The target is small ribosomal subunit protein bS6 from Nitrospirota.

Target sequence: MNGYETIFIVKPSLSDEEVAKITEKIKGVIQKAGGEVVVTENWGKKKLAYEVRKEKKGTYLIAHFKGTGTTVSELERSYRLDESIIKFITIKIEDEQLGKTLPARDEKPVSSFRDRESVGGR

Starting binder sequence: GPSSSGLVLRIIFLNPDDPADRKLFNSLSENIQEQFKREDAEEQKALVSAIEMIFAKYGLPVEVTLEPADEGQ

Backbone model:
């Protein structure tokens, strides 16, 4: 059993009810594949850094879960079959990050929404 | 070149003073790079916003850019 963070981005035209239904569907997929959902979050509509499938914005949904590689494979299969999900990424995280990510530190998330400032390394 | 897309994902850690933060950054970056390499160029561009969000959730200030793999600069 590993900890995972999955982010799935859905079309911005979806209503709150439609977003909730997709979230419940995704939780069900994880559970059926032997996983355990730890937390879900809705981060709302955000501008995409690059256009995706002609969408310039998307609704960002996050879940933390425990599972196996099979859990992840089944989850990502479900994503590919859902036309409302325009993009997704799933990464392994340590147990310390599960369910305790928000707010993890007193850092301002994505406060620079206009242009990214290019800052060279030290 | 031999990269599948010709794009390189560059993640710059803007405040690497805390060893625990650096360890987390490195772990996340490795896992993200693995997933990034599986995608073609259009899909790689689509991941940038999600990658920025991952780091933002953990309070890790980063700069995420995509650069050409060769002769870019």
């Amino acid at each position: 059993m590993n900890g995972y963070e999955t982010i799935f981005i859905v079309k911005p035209s979806l209503s709150d009810e439609e977003v909730a239904k997709i979230t419940e569907k995704i939780k069900g997929v994880i559970q059926k594949a032997g996983g355990e959902v730890v937390v879900t979050e809705n981060w709302g509509k955000k501008k995409l850094a690059y256009e995706v499938r002609k969408e310039k914005k998307g609704t960002y949904l996050i879940a933390h879960f425990k599972g196996t590689g099979t859990t992840v494979s089944e989850l990502e299969r479900s994503y590919r079959l859902d036309e409302s999900i325009i993009k997704f990424i799933t990464i392994k995280i340590e147990d310390e990050q599960l369910g305790k990510t928000l707010p993890a530190r007193d850092e301002k998330p994505v406060s620079s929404f206009r242009d990214r400032e290019s800052v060279g390394g030290r | 070149g031999p990269s599948s897309s010709g794009l390189v994902l560059r993640i710059i850690f803007l405040n690497p003073d805390d060893p625990a933060d650096r360890k987390l950054f490195n772990s996340l970056s490795e896992n993200i790079q693995e997933q990034f390499k599986r995608e073609d160029a259009e899909e790689q561009k689509a991941l940038v916003s999600a990658i920025e969000m991952i780091f933002a959730k953990y309070g890790l200030p980063v700069e995420v850019t995509l650069e050409p793999a060769d002769e870019g600069q």

All structures here are predicted, and each effect comes from comparing computed interfaces rather than from measurement.

Problem: Does E63D/V64I compromise the starting binder's predicted binding?

Solution: It doesn't; it strengthens it, and this variant becomes the incumbent. Neither position in the binder's second strand had a steady target contact. Now Asp63 grazes the target's Ser112, and Ile64 grazes Ser112 and Phe113. The pose also shifts, and binder Lys57 loses contact with target Ile62, so such light new contacts may not explain the whole gain.

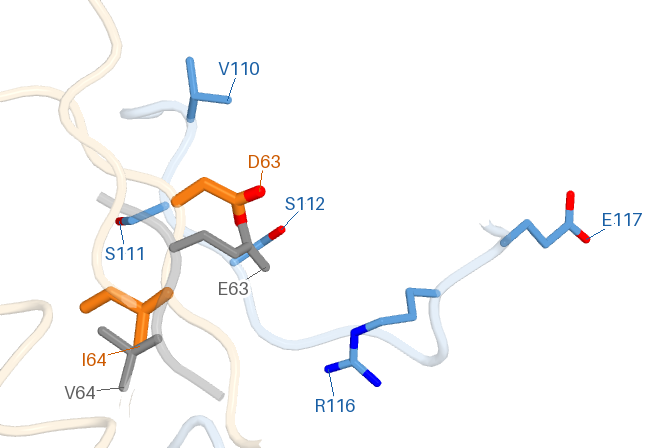
E63D/V64I near target Ser111, Ser112 and Arg116, with old side chains in gray, new ones in orange and target residues in blue. The close-ups each come from a single predicted structure, whose polar contacts are dashed; the discussion ignores those that don't recur across predictions.

Problem: May I ask whether L7Y/M53F/G59I is bad news for predicted binding?

Solution: No, it's good news, and all three mutations join the incumbent. In the binder's second helix, Met53 lay against the target's Ile7, Trp43, Tyr60 and Ile62; Phe53 keeps these and adds Lys46. A rigid aromatic ring plausibly suits this largely hydrophobic patch. Loop residue Ile59 brushes target Leu102 and Glu107, while Tyr7 in the first strand, like the leucine before it, has no steady partner. The credit cannot be divided among them.

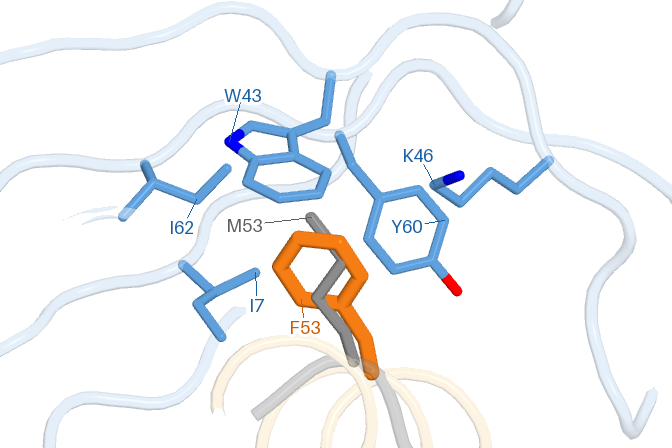
M53F among target Ile7, Trp43, Lys46, Tyr60 and Ile62.

Problem: If we make L24I/A46P/V62I, do we lose predicted affinity?

Solution: Yes, it falls sharply, and no reliable pose emerges. In the incumbent, Leu24 touches the target's Gln97, Ala46 sits against its Val52 and Lys87, and Val62 hydrogen-bonds through the backbone to its Ser111 and Ser112. Proline could disturb the second helix at position 46, though the other mutations may contribute.

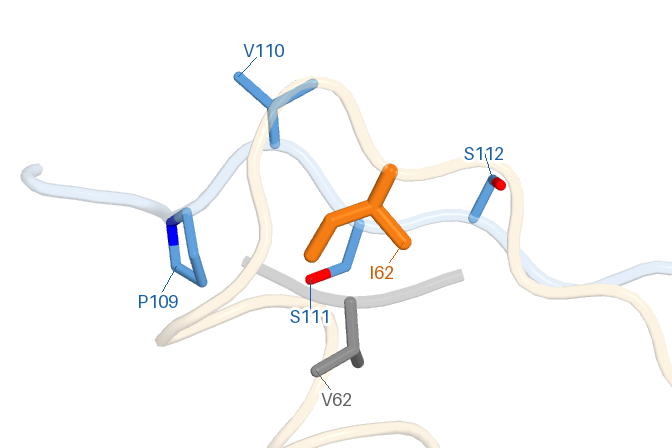
V62I, laid onto the earlier pose, beside target Pro109, Val110, Ser111 and Ser112.

Problem: Where does S49G/I54L/K57I stand relative to the incumbent in predicted binding?

Solution: Far behind, with no trustworthy placement on the target. All three mutations fall in the second helix. Ser49 hydrogen-bonds to the backbone of target Ala49, Ile54 meets target Ile7 and Ile91, and Lys57 forms a salt bridge with target Glu5. The variant gives up both the hydroxyl and the charge, and glycine may also loosen the helix.

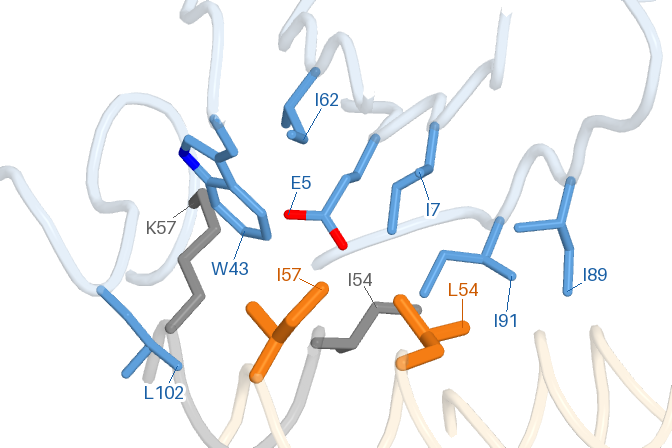
K57I and I54L near target Glu5, Ile7, Trp43 and Ile91.

Problem: Does K57R/L60P/D63E reduce the binder's predicted affinity?

Solution: Yes, it seems to drop greatly, and the pose becomes uncertain. Arginine keeps the charge that Lys57 offers target Glu5, but may fit less well beside target Trp43. Proline constrains the loop where Leu60 skimmed target Pro109 and Ser111, and glutamate lengthens Asp63, which in the incumbent hydrogen-bonds to target Ser112. Any of these could be responsible.

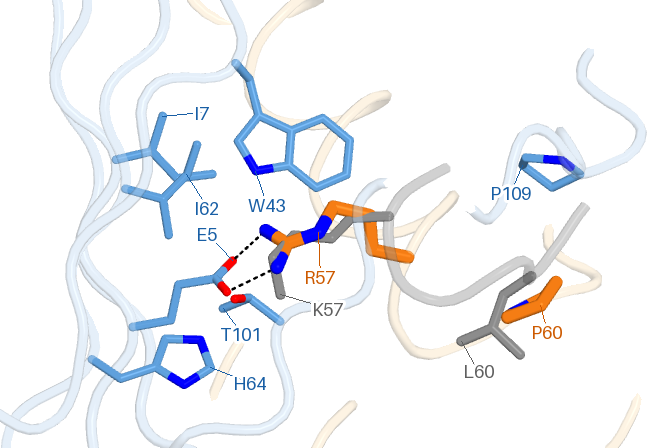
K57R and L60P with target Glu5, Trp43, Ile62 and Pro109.

Problem: Can you tell me if N31I/Q35E compromises modelled binding?

Solution: Yes, severely. In the binder's first helix, Ile31 still touches the target's Ile91 and Lys92 but cannot make the hydrogen bond from Asn31 to the Lys92 backbone. Gln35 rested against target Ile89, whereas Glu35 only grazes Ile89 and Thr90, and binder Ile32 loses Ile91. This edge of the target seems to suit neutral polar side chains.

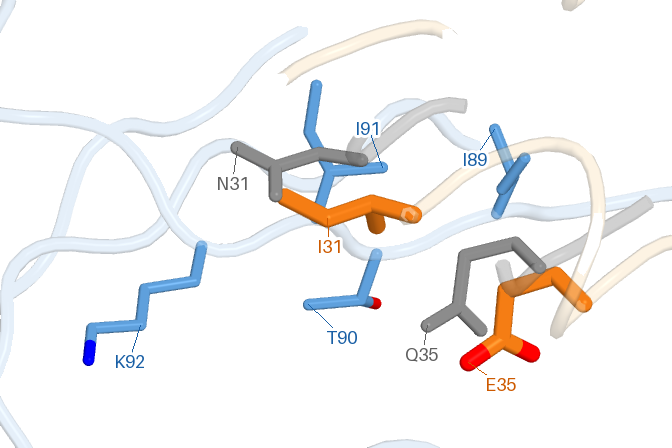
N31I/Q35E alongside target Ile89, Thr90, Ile91 and Lys92.

Problem: If you don't mind my asking, is I64T/T65F bad news for predicted binding?

Solution: Yes, very bad news: the model cannot settle on a complex. The incumbent's Ile64 pairs its backbone with target Ser112 and Arg114, while Thr65 only brushes Arg114. Backbone bonds need no particular side chain, so a smaller, more polar residue at 64 or a bulky ring at 65 may upset the strand pairing indirectly.

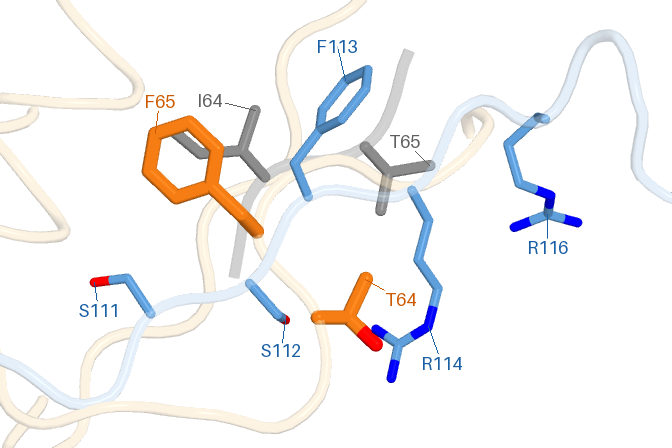
I64T/T65F, laid onto the earlier pose, near target Ser112, Phe113 and Arg114.

Problem: If we make N31F/V62L/L66M, is predicted affinity lost?

Solution: Yes, a great deal, along with any dependable pose. Phenylalanine cannot reproduce the bond from Asn31 to the target's Lys92 backbone. The other mutations alter the pairing strand, where Val62 bonds to target Ser111 and Ser112, and Leu66 lies against target Phe113 and pairs with Arg114 and Arg116. Their separate effects are unknown.

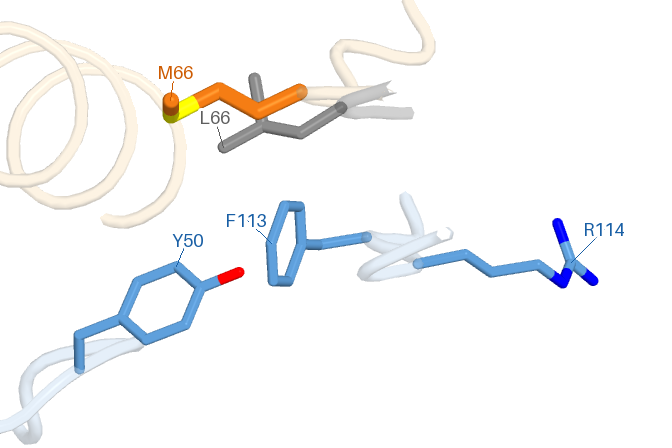
L66M, laid onto the earlier pose, with target Tyr50, Phe113 and Arg114.

Problem: Would you please tell me where E39R/A46S/P61Q stands against the incumbent in modelled binding?

Solution: Behind it. Ser46 keeps alanine's contacts with target Val52 and Lys87 and even adds a hydrogen bond to Lys87. However, loop residue 39, now positive, leaves that lysine and only skims target Glu76, Phe88 and Ile89. Pro61 nestled against target Pro109 and Val110, while Gln61 merely grazes Val110. The loop changes plausibly outweigh the new bond.

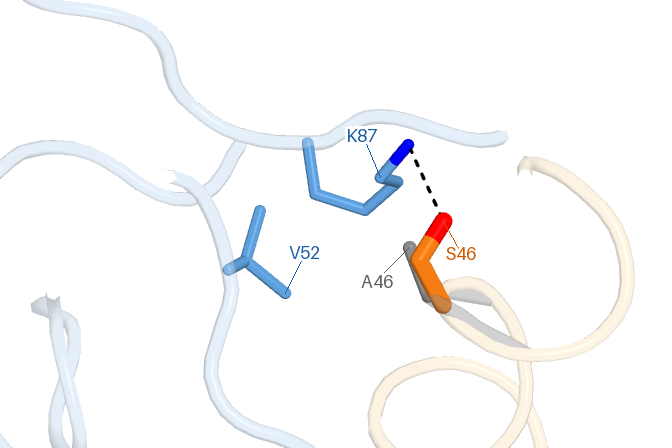
A46S beside target Val52 and Lys87.

Problem: Does A46K/E52Y lower predicted affinity for the target?

Solution: Yes, apparently by a wide margin, and no convincing pose remains. Lysine puts a long, positive side chain where little Ala46 sat against the target's Val52 and Lys87, inviting crowding and repulsion. Tyrosine also adds a ring where Glu52 lightly met target Ala49, Ser112 and Phe113, so the blame may be shared.

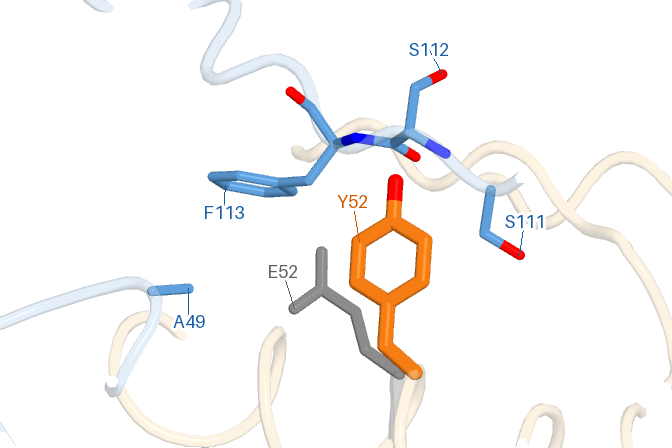
E52Y, laid onto the earlier pose, near target Ala49, Ser112 and Phe113.

Problem: Does F53I/V62W compromise predicted binding?

Solution: Yes, badly, leaving the binder without a reliable position. Isoleucine is shorter than Phe53 and branches near the backbone, so it may cover the patch around target Trp43 and Tyr60 poorly. Tryptophan meanwhile brings much more bulk to the strand where Val62 pairs with target Ser112.

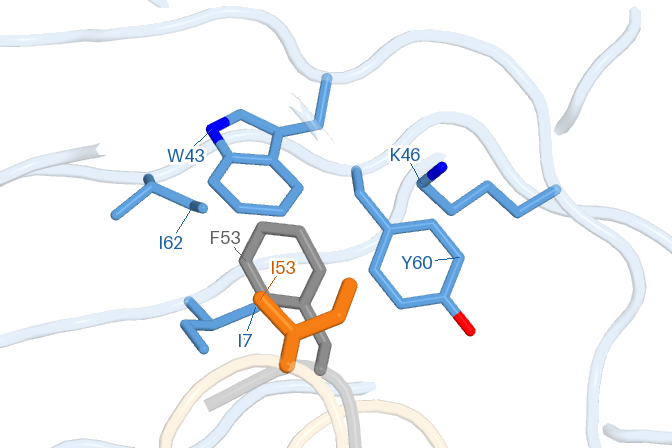
F53I with target Ile7, Trp43, Lys46, Tyr60 and Ile62.

Problem: May I ask whether L47H/V48S/A56I is bad news for modelled binding?

Solution: Yes, very much so, and the pose is in doubt. On the second helix, Leu47 contacts the target's Lys87 and Ile89, and Val48 its Ala49, Tyr50 and Phe113. Making both polar probably sacrifices useful hydrophobic packing. Isoleucine also enlarges Ala56, which only brushed target Pro109.

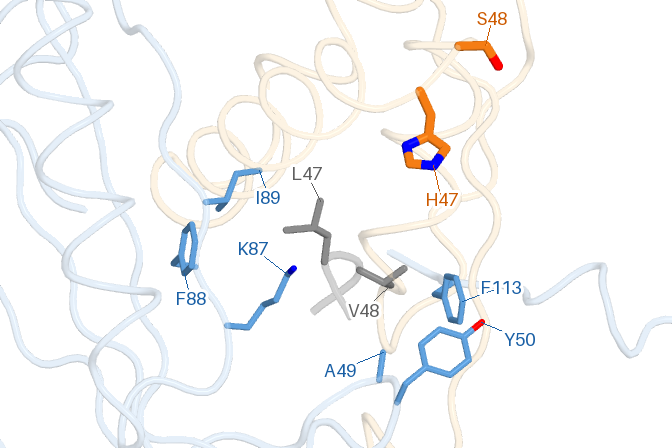
V48S and L47H, laid onto the earlier pose, near target Tyr50, Lys87, Ile89 and Phe113.

Problem: If we make E39Y/V62T, do we lose computed affinity?

Solution: Yes, it falls steeply, with no credible complex. Tyrosine removes a negative charge near target Lys87, although Glu39 touches that residue only lightly. Threonine matches the shape of Val62 but is polar, which might unsettle the strand bonded to target Ser111 and Ser112. The contacts do not fully explain so large a loss.

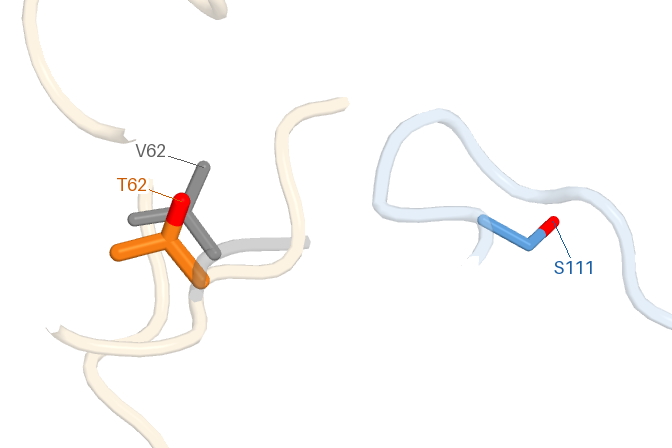
V62T beside target Ser111.

Problem: Where does A50L stand relative to the incumbent in predicted binding?

Solution: Ahead, and it becomes the new incumbent. From the second helix, Ala50 scarcely reached the target's Ile7, Ile9, Tyr60 and Ile89. Leucine sits firmly against all of them, plus Lys87 and Phe88, apparently filling a hydrophobic hollow. Elsewhere, binder Glu39 gains a salt bridge with target Lys87, Lys57 regains target Ile62, and Thr65 settles against target Arg114. As the only mutation, A50L earns the credit.

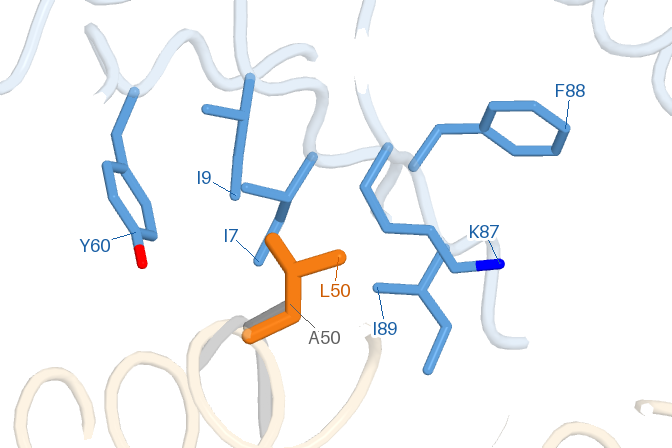
A50L among target Ile7, Ile9, Tyr60, Lys87, Phe88 and Ile89.

Problem: Does N31Q reduce the binder's predicted affinity?

Solution: No, it seems to increase, and the mutation is carried forward. Gln31 keeps asparagine's contacts with target Ile91 and Lys92, including the hydrogen bond to the Lys92 backbone. The new contacts are elsewhere: binder Gln35 hydrogen-bonds to the target's Thr90 backbone, Thr65 meets its Arg116, and Leu66 its Tyr50. The longer amide may let the binder seat itself better.

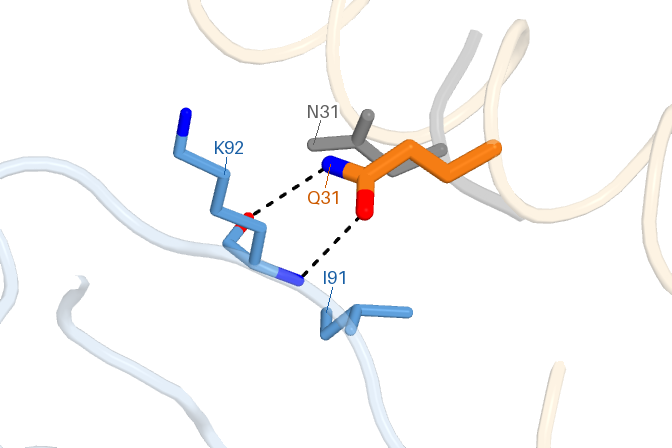
N31Q beside target Ile91 and Lys92.

Problem: Can you tell me if L66V compromises predicted binding?

Solution: No, it stays about the same, and the incumbent keeps Leu66. Valine retains the contact with target Phe113 and the backbone bond to Arg114, but loses Tyr50 and the bond to Arg116. These contacts at the end of the strand therefore appear dispensable.

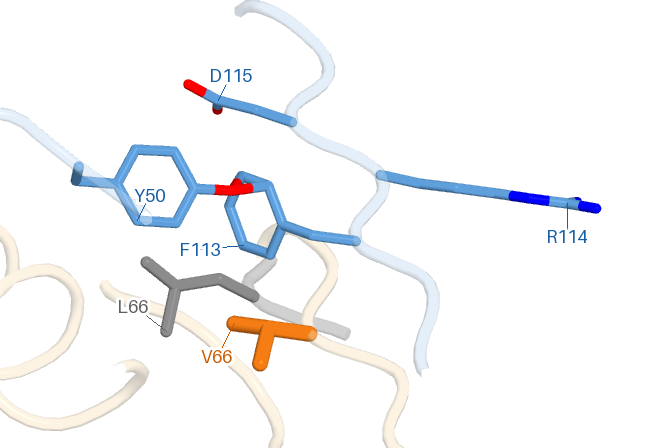
L66V with target Tyr50, Phe113, Arg114 and Asp115.

Problem: Might I ask whether D70K is bad news for modelled binding?

Solution: It is neither good nor bad, so the incumbent stands. Position 70 lies in the binder's tail, and neither aspartate nor lysine has a steady target contact there, which probably explains why reversing the charge matters so little.

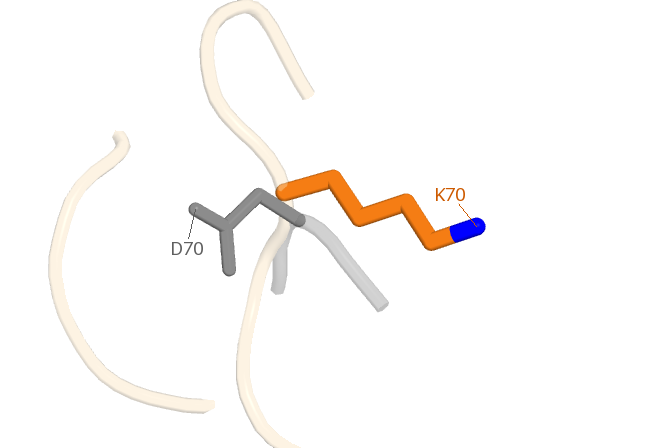
D70K, with no target residue close enough to be drawn.

Problem: If we make Q31E/F53L/Y58E, do we lose predicted affinity?

Solution: Yes, heavily, and no dependable pose is found. Glu31 lacks the amide with which Gln31 can donate a hydrogen bond to the target's Lys92 backbone. Leu53 offers less surface than phenylalanine to the patch around target Trp43. Tyr58 hydrogen-bonds to target Glu5 and touches Gln97, whereas a glutamate could repel Glu5. Each change may contribute.

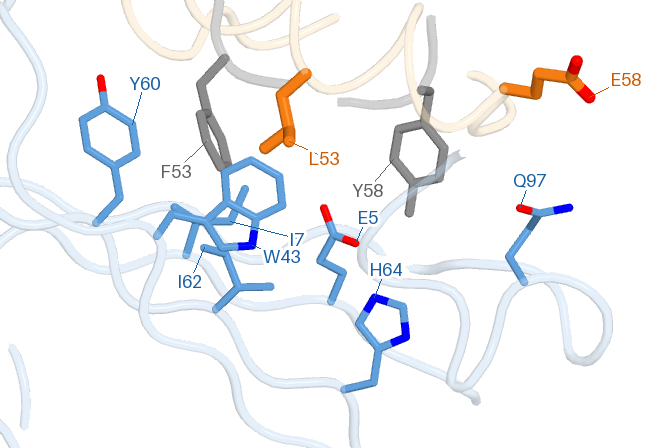
F53L and Y58E near target Glu5, Trp43, Tyr60 and Gln97.

The best design overall carries L7Y/N31Q/A50L/M53F/G59I/E63D/V64I. It is predicted to bind far better than the start, with a confidently modelled interface.

Final binder sequence: GPSSSGYVLRIIFLNPDDPADRKLFNSLSEQIQEQFKREDAEEQKALVSLIEFIFAKYILPVDITLEPADEGQ

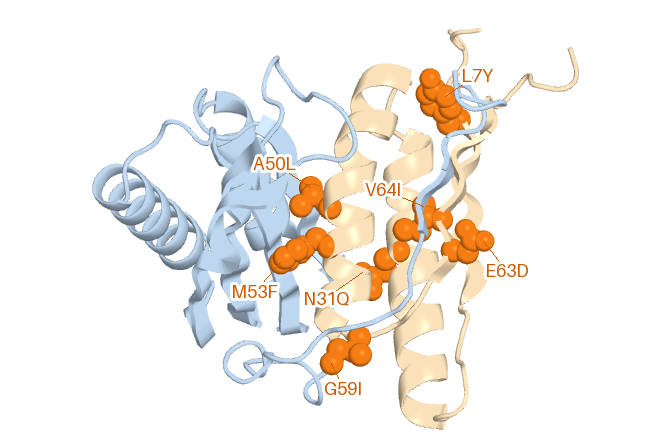
The final complex, with the target in pale blue, the binder in pale orange and side chains that differ from the start as orange spheres.

For this target, the predictions favor a hydrophobic binder helix laid across its strands. Leu50 fills the space by target Ile7, Ile9, Tyr60 and Ile89, Phe53 covers Trp43 and Ile62, and Leu47, Val48 and Ile54 extend the nonpolar face, with a small residue at 46. Around it, they favor matched polar groups: binder Lys57 and Tyr58 for target Glu5, Glu39 and Glu43 for target Lys87, and Ser49, Gln31 and Gln35 for the backbone of target Ala49, Lys92 and Thr90, respectively. Binder residues 62 to 66 pair as a strand with the target's Ser112 to Arg116, favoring valine at 62 and isoleucine at 64, while 66 tolerates valine and 70 a reversed charge.

The predictions argue against losing the amide at 31, shrinking Phe53, making the helix's hydrophobic face polar, adding prolines at the interface, replacing Val62, or placing like charges opposite target Glu5 and Lys87. These cautions come from variants with several mutations, so they are less certain than the individual predicted gains from leucine at 50 and glutamine at 31.